# An antibody against a bacterial lipoyl-binding domain

A lysine in a loop, close to an exposed methionine and a glutamate, is the landmark of this site on a bacterial lipoyl-binding domain-containing protein. The binder was an antibody Fv, numbered sequentially along each chain. Every structure and binding effect described here came from computation, and none was measured.

Target: MIELVISQEEWPAEQQVDGMVAEWKAAVGDTVKLGETILEIVVVKTNMEVPAPVSGILQEICVAKGELFKPETVLARIG

Starting design: VH: EVQLQESGAELMKPGASVKISCKATGYDINSGAMEWIKQRPGHSLEWIGEIIPLIGSTYYNEKVKGKVTFTADASSNTAYMQLSSLTSEDSAVYYCARTGTYDNYWGQGTTLTVSS VL: DIELTQSPATLSVTPGDSVSLSCRASQSVSLALHWYQQKSHESPRLLIKYATTLFSGIPSRFSGSGSGTDFTLSINSVETEDFGVYFCQQVYSKLKTFGGGTKLDIK

Computed backbone of the complex, before any changes:
Amino acid sequence: MIELVISQEEWPAEQQVDGMVAEWKAAVGDTVKLGETILEIVVVKTNMEVPAPVSGILQEICVAKGELFKPETVLARIG
Amino acid sequence: EVQLQESGAELMKPGASVKISCKATGYDINSGAMEWIKQRPGHSLEWIGEIIPLIGSTYYNEKVKGKVTFTADASSNTAYMQLSSLTSEDSAVYYCARTGTYDNYWGQGTTLTVSS
Amino acid sequence: DIELTQSPATLSVTPGDSVSLSCRASQSVSLALHWYQQKSHESPRLLIKYATTLFSGIPSRFSGSGSGTDFTLSINSVETEDFGVYFCQQVYSKLKTFGGGTKLDIK
Repeated sequence: MIELVISQEEWPAEQQVDGMVAEWKAAVGDTVKLGETILEIVVVKTNMEVPAPVSGILQEICVAKGELFKPETVLARIG
Repeated sequence: EVQLQESGAELMKPGASVKISCKATGYDINSGAMEWIKQRPGHSLEWIGEIIPLIGSTYYNEKVKGKVTFTADASSNTAYMQLSSLTSEDSAVYYCARTGTYDNYWGQGTTLTVSS
Repeated sequence: DIELTQSPATLSVTPGDSVSLSCRASQSVSLALHWYQQKSHESPRLLIKYATTLFSGIPSRFSGSGSGTDFTLSINSVETEDFGVYFCQQVYSKLKTFGGGTKLDIK
């Protein structure tokens, strides 16, 4: 089971601001491929596409569309 | 304690407009999406759409295109749904809902009656 | 639009019976299906999220199974408080849709 996170190092310019999930591009139960965009987030008015870190099944969405999250927060589980 | 308090029942004439409010307490509406659901008497639930208040993003069911507008006011922690050009088909109970990762909160419903 | 067909439309049972409610989707929704309960004059109450996950505070007599197009909500030993209408909802597409409901009545 692989946890999808965005590390502090990957965080764009403002490390003190929360990110927000703008949209999930895959649903729980879907098969995703390594590198496939599965999530779009917003950080300080900047949209970022987040790729799947592995191929597998999207097992859990831990942060829903529209919710705020901090760096290192588990966003999803893939396995 | 999280609560979504909707505005009271509305009796309206065809052709009018109405604005239903959904006041959140116990959380900040900017922390997630707010959804709106319609239920006509004796019918199933119909998802109308959602707003993400923090960024003002909206998504509408095509069946309500041009009929419904979502807005939100962070200072009053309140979401709004405006329905325009009312017809008898708009008579229903309208719910607002917060459905997050661990959250599932619904307003008590607003009954809208459109009659001549 | 993804259509959800629930069956039966009405199910009459005696408290203590075990029941299964069906939800069938017009196309695959993977595991992106929720189950709600609605009692008369009340807002819907989430029971099961993502086909199988019991929501917090929901009694363990409720369970969900299935994936893709066929889903089942099971109630082991129905209690009097369980009577009401049960809806499935798909959250696979941007446009979320609900099934027509199954009414669970006392026999």

At the start, the heavy chain covered target Met20 and the stretch around Lys65, while the light chain met Glu23 and the loop around Val28.

## 1. Heavy-chain A33L/S57T, light-chain K94D

This variant was expected to be a much weaker binder than the starting design, and it could not be placed reliably on the target. Light-chain Lys94 had formed a salt bridge with target Glu23, so aspartate plausibly turned attraction into repulsion. Heavy-chain Ala33 had only grazed target Lys65 and Gly66, and Ser57 had no steady contact.

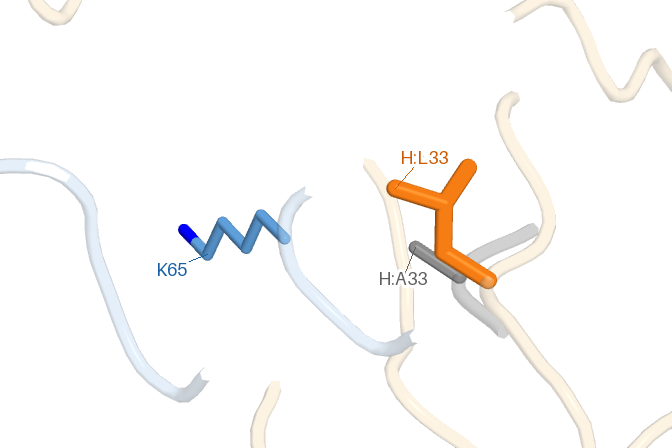
Heavy-chain A33L is overlaid on the earlier pose near target Lys65, with the old side chain gray, the new one orange and the target blue. Here and below, any dashes link polar atoms that lie close in one sampled model; the text goes by what most predictions agree on, which may be fewer bonds.

## 2. Heavy-chain I52S/L54N, light-chain S30E

A much weaker binder was predicted, with no dependable pose. Heavy-chain Ile52 and Leu54 had both rested against target Met20, and small polar replacements would cover that greasy side chain poorly. Light-chain Ser30 had hydrogen-bonded to target Asp30, whose charge could repel a glutamate. Either change might explain the loss.

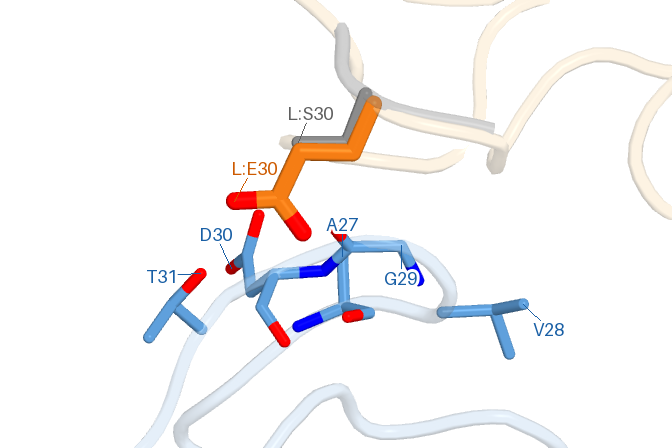
Light-chain S30E is overlaid on the earlier pose beside target Ala27 to Thr31.

## 3. Heavy-chain A33S/G100K, light-chain L31F

These mutations were also expected to weaken binding greatly, and the complex was left uncertain. Light-chain Leu31 had lain against target Val28 and Gly29, with a backbone hydrogen bond to Val28. Heavy-chain Gly100 had skimmed target Ala64 and Glu67. Larger side chains may have crowded both places, although neither was tested alone.

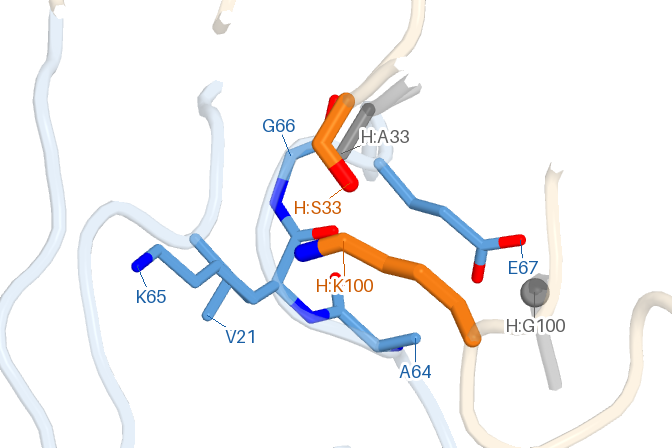
Heavy-chain G100K and A33S are overlaid on the earlier pose near target Val21 and Ala64 to Glu67.

## 4. Heavy-chain R98H/T101F/Y102R

The expected result was a far weaker binder, again without a trustworthy pose. In CDR-H3, Thr101 had hydrogen-bonded to target Glu67 and the backbone of Cys62 and Ala64. Phenylalanine has no hydroxyl for such bonds. Histidine, usually neutral, would also be a poor substitute for heavy-chain Arg98 in its salt bridge with Glu67.

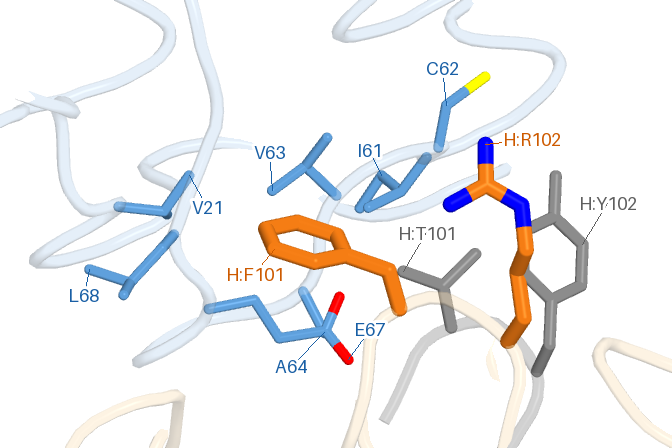
Heavy-chain T101F and Y102R are overlaid on the earlier pose near target Ile61 to Ala64, Glu67 and Leu68.

## 5. Heavy-chain L54F, light-chain S30D/Y92F

Predicted binding fell sharply, and no clear pose emerged. Heavy-chain Leu54 had touched target Met20, and light-chain Tyr92 had touched Ala27; phenylalanine could in principle make either contact. The likelier problem was light-chain Asp30, which, like the earlier glutamate, would face the negative charge of target Asp30.

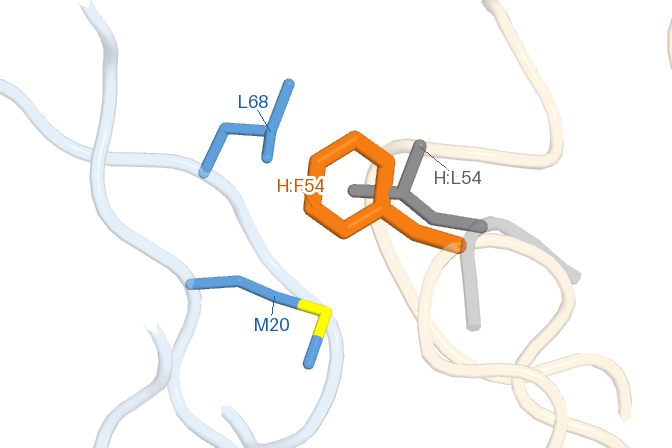
Heavy-chain L54F is overlaid on the earlier pose beside target Met20 and Leu68.

## 6. Heavy-chain T99I/Y102D, light-chain K94D

This combination was expected to be a weaker binder, and its placement was unreliable. K94D again removed the positive partner of target Glu23. Heavy-chain Thr99 had made no steady contact, but Tyr102 had brushed target Glu60 and Cys62, so an aspartate there may have added further repulsion.

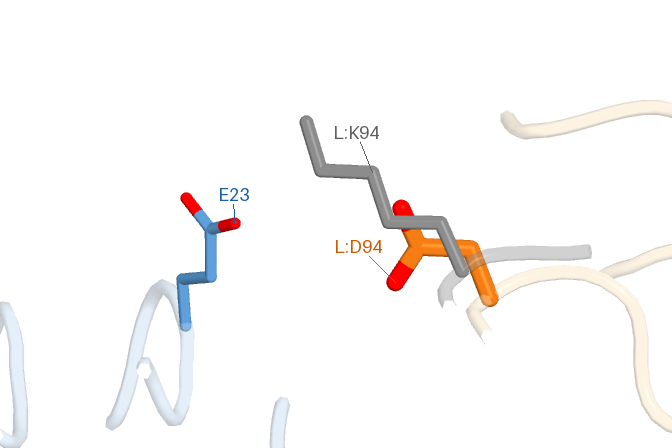
Light-chain K94D is shown with target Glu23.

## 7. Heavy-chain G32R/L54V/D103N

The prediction was for a much weaker binder with no settled pose. Heavy-chain Gly32 had made a backbone hydrogen bond with target Gly66, a close approach that a long arginine might disturb. Valine would shorten the reach toward target Met20. Any relief from removing heavy-chain Asp103's charge near target Glu67 was hidden in the combined result.

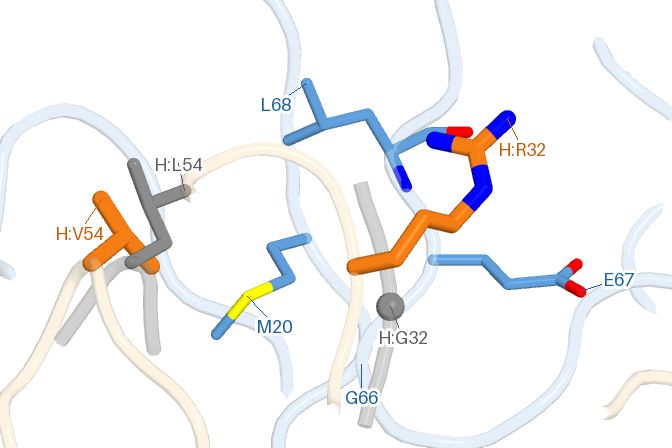
Heavy-chain G32R and L54V are shown with target Met20 and Gly66 to Leu68.

## 8. Heavy-chain G32T/Y59S, light-chain L95N

This variant was expected to be a stronger binder, and it became the running best. Heavy-chain Thr32 kept the backbone bond to target Gly66, Ser59 just reached Lys65, and Ile55 shifted from Met20 to Val42. Light-chain Asn95, like the leucine before it, had no steady contact.

The salt bridges from heavy-chain Arg98 to target Glu67 and from light-chain Lys94 to Glu23 both disappeared. The contacts therefore did not readily explain the gain.

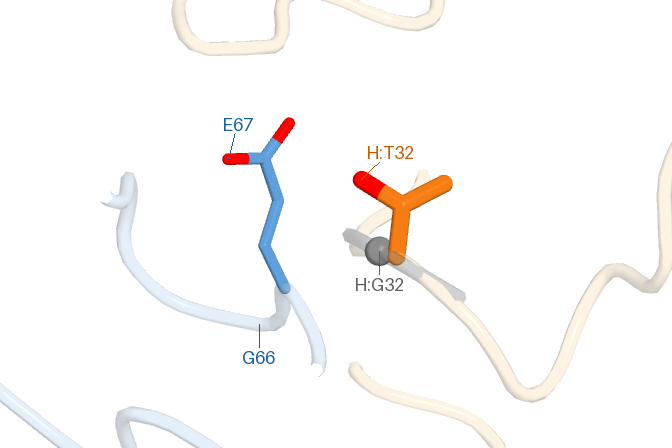
Heavy-chain G32T is shown with target Gly66 and Glu67.

## 9. Light-chain L31P

On its own, this mutation gave a weaker predicted binder than the running best. Leucine had supplied a backbone hydrogen bond to target Val28 and side-chain contact with Val28 and Gly29. Proline held no steady contact, and the antibody adopted a different pose. Its ring restricts the backbone and removes the amide hydrogen, which probably made it a poor match for this loop.

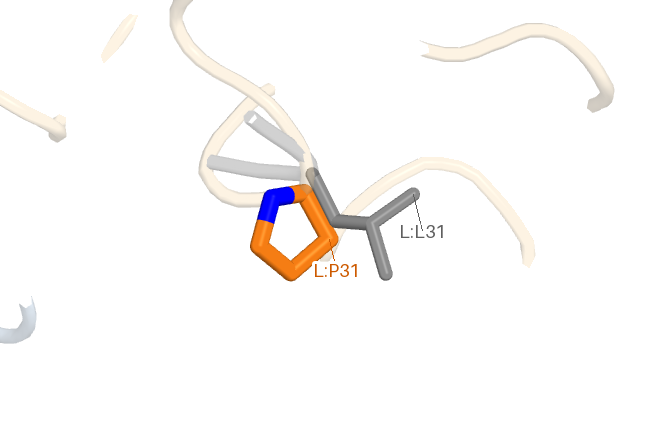
Light-chain L31P is shown with the old binder overlaid on the new pose and no target residue close enough to draw.

## 10. Heavy-chain S31N/T32S/Y102F

Here too, a weaker binder was expected. Heavy-chain Asn31 settled against target Leu68, which serine had only brushed, and Ser32 preserved the backbone bond to Gly66. Phe102 lost the tyrosine's faint contact with target Glu60 and Cys62. These small shifts offered no clear cause for the decline.

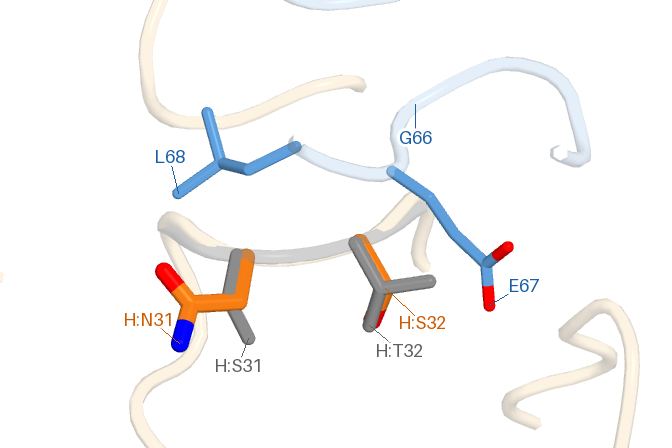
Heavy-chain S31N and T32S are shown with target Gly66 to Leu68.

## 11. Heavy-chain L54R

This single mutation was expected to make a stronger binder and was carried into the running best. In CDR-H2, leucine had covered only target Met20, whereas arginine lay against both Met20 and Leu68. Neighbouring heavy-chain Ile55 also gained contact with target Ala22.

Arginine's long hydrocarbon stem can cover nonpolar surface while its charged tip stays in water, which may explain the benefit. Target Asp18 was nearby, but no salt bridge was seen.

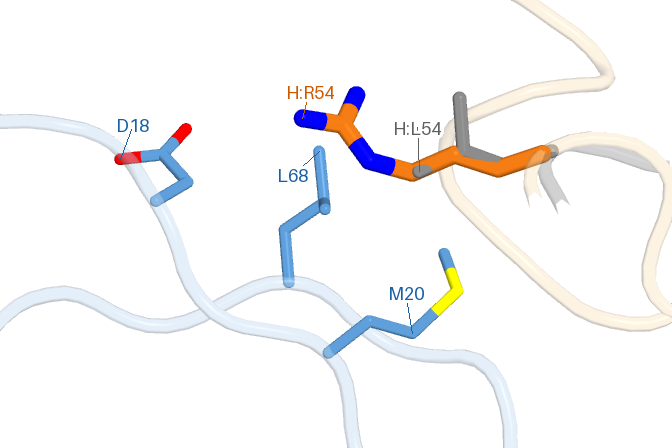
Heavy-chain L54R is shown with target Asp18, Met20 and Leu68.

## 12. Heavy-chain A33N/S59Y, light-chain Y50M

A far weaker binder was predicted, and its position on the target was unresolved. Light-chain Tyr50 had leaned on target Val28, and flexible methionine may have replaced that flat ring poorly. The heavy-chain mutations enlarged two residues at the edge of target Lys65, one by restoring the original tyrosine. Their separate effects remained unknown.

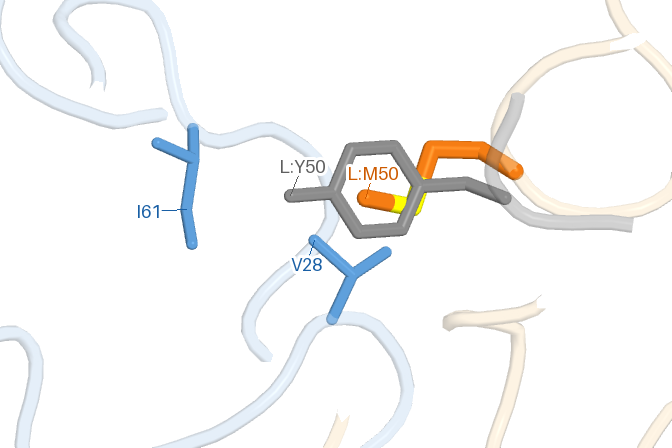
Light-chain Y50M is overlaid on the earlier pose near target Val28 and Ile61.

## 13. Heavy-chain I52F

This mutation alone was expected to produce a much weaker binder. Isoleucine had fitted against target Met20, Lys65 and Gly66, while phenylalanine lost Met20. Heavy-chain Ile55 traded target Ala22 for Met20, heavy-chain Glu50 stopped packing against Lys65, and light-chain Ser30 stopped packing against Gly29. The spread of these changes suggested that the ring was the wrong shape and nudged the whole interface.

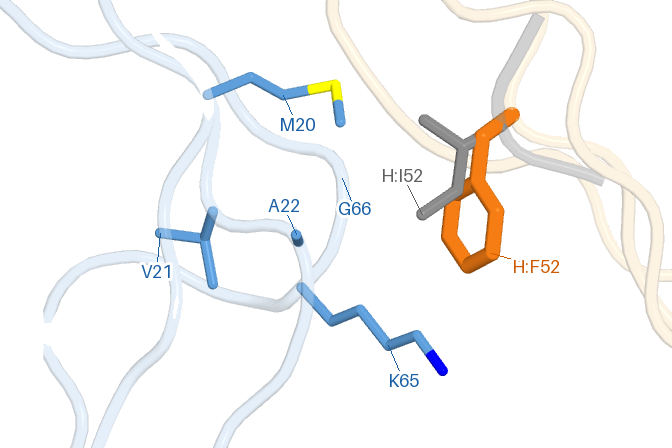
Heavy-chain I52F is shown with target Met20 to Ala22, Lys65 and Gly66.

## 14. Heavy-chain T32G/A33L/I55L

Together these were expected to give a stronger binder, and all three entered the running best. Heavy-chain Leu55 kept isoleucine's contacts with target Ala22 and Val42 and added Met20. Gly32 retained the backbone bond to target Gly66, and Leu33 only grazed Lys65 and Gly66. Heavy-chain Glu50 and Thr101 lost some packing, against target Lys65 and Cys62 respectively.

Broader nonpolar coverage by Leu55 was a plausible, though unisolated, source of the gain. A33L, also part of variant 1, was evidently tolerated in this setting.

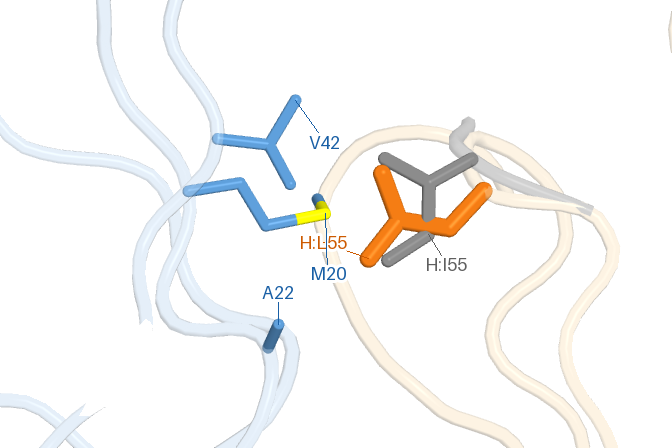
Heavy-chain I55L is shown with target Met20, Ala22 and Val42.

## 15. Heavy-chain G32Q/Y102R, light-chain S30N

Relative to the running best, a weaker binder was expected. Heavy-chain Gln32 touched target Glu67 but gave up the backbone bond to Gly66, and Arg102 had no steady contact. Light-chain Asn30 kept serine's contacts with target Gly29 and Asp30, although neighbouring Leu31 lost Gly29. New packing by heavy-chain Ser31 on target Leu68 and Thr101 on Cys62 apparently did not compensate.

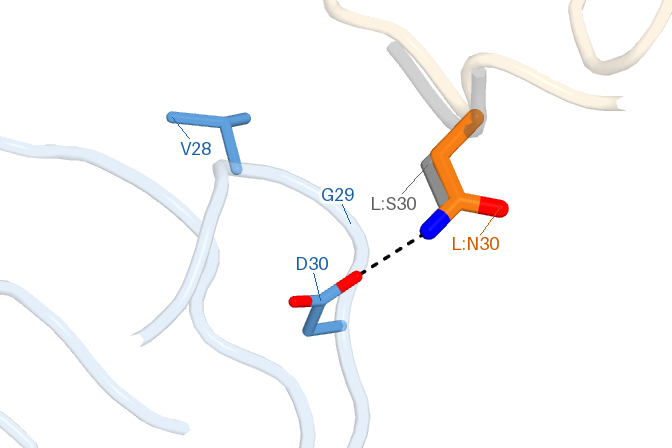
Light-chain S30N is shown with target Val28, Gly29 and Asp30.

## 16. Heavy-chain N30R/E50Q, light-chain S30N

This variant was expected to be a far weaker binder. Heavy-chain Glu50 had formed a salt bridge with target Lys65, which neutral glutamine scarcely reached. Heavy-chain Arg30 stayed at the fringe of target Met20 and Leu68, and light-chain Asn30 again preserved serine's contacts. The lost charge pair was the likeliest cause, although E50Q was not tested alone.

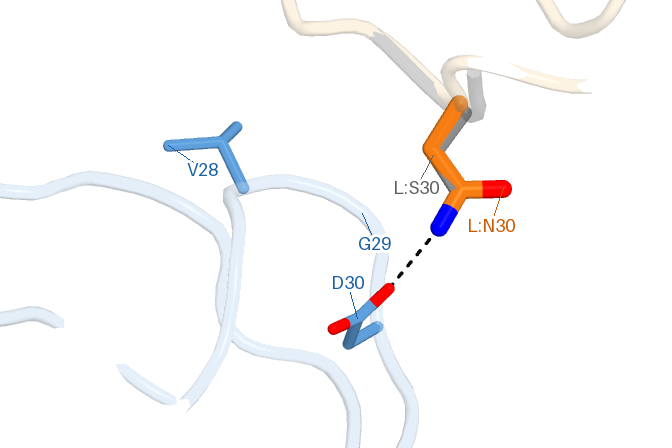
Light-chain S30N is shown beside target Val28 to Asp30.

## The resulting design

Variant 14 was the overall best, expected to be a much stronger binder than the start, with a confidently modelled interface. It carried heavy-chain A33L/L54R/I55L/Y59S and light-chain L95N. Its model again showed the salt bridge between light-chain Lys94 and target Glu23.

Final design: VH: EVQLQESGAELMKPGASVKISCKATGYDINSGLMEWIKQRPGHSLEWIGEIIPRLGSTSYNEKVKGKVTFTADASSNTAYMQLSSLTSEDSAVYYCARTGTYDNYWGQGTTLTVSS VL: DIELTQSPATLSVTPGDSVSLSCRASQSVSLALHWYQQKSHESPRLLIKYATTLFSGIPSRFSGSGSGTDFTLSINSVETEDFGVYFCQQVYSKNKTFGGGTKLDIK

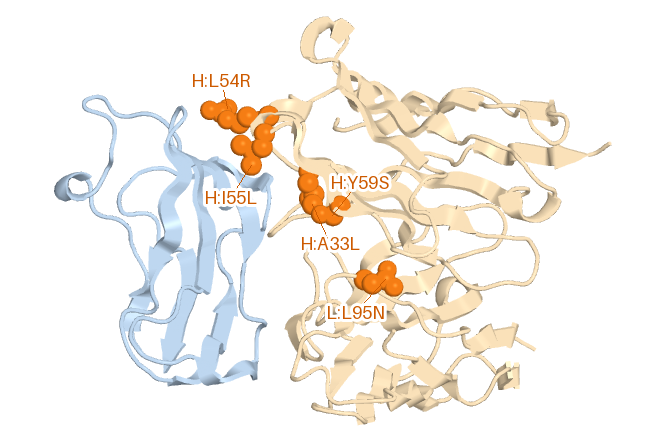
The final complex is shown with the target pale blue, the binder pale orange and side chains that differ from the start as orange spheres.

## What this target wants from a binder

The predictions favored broad coverage of the nonpolar patch around target Met20, using heavy-chain Ile52, a long arginine at 54 that also reached Leu68, and a leucine at 55 that also reached Ala22 and Val42. Around target Lys65, they favored heavy-chain Glu50 for the salt bridge, a small residue at 32 that preserved the backbone bond to Gly66, and Thr101 for hydrogen bonds to Cys62, Ala64 and Glu67.

On the light chain, the favored arrangement had Leu31 and Tyr50 against target Val28, Tyr92 against Ala27, neutral Ser30 beside Asp30, and Lys94 opposite Glu23.

The clearest things to avoid, each tested alone, were phenylalanine at heavy-chain 52 and proline at light-chain 31. Combined mutations also argued, less directly, against acids at light-chain 30 or 94, long side chains at heavy-chain 32, a bulky ring at heavy-chain 101, and loss of the negative charge facing target Lys65.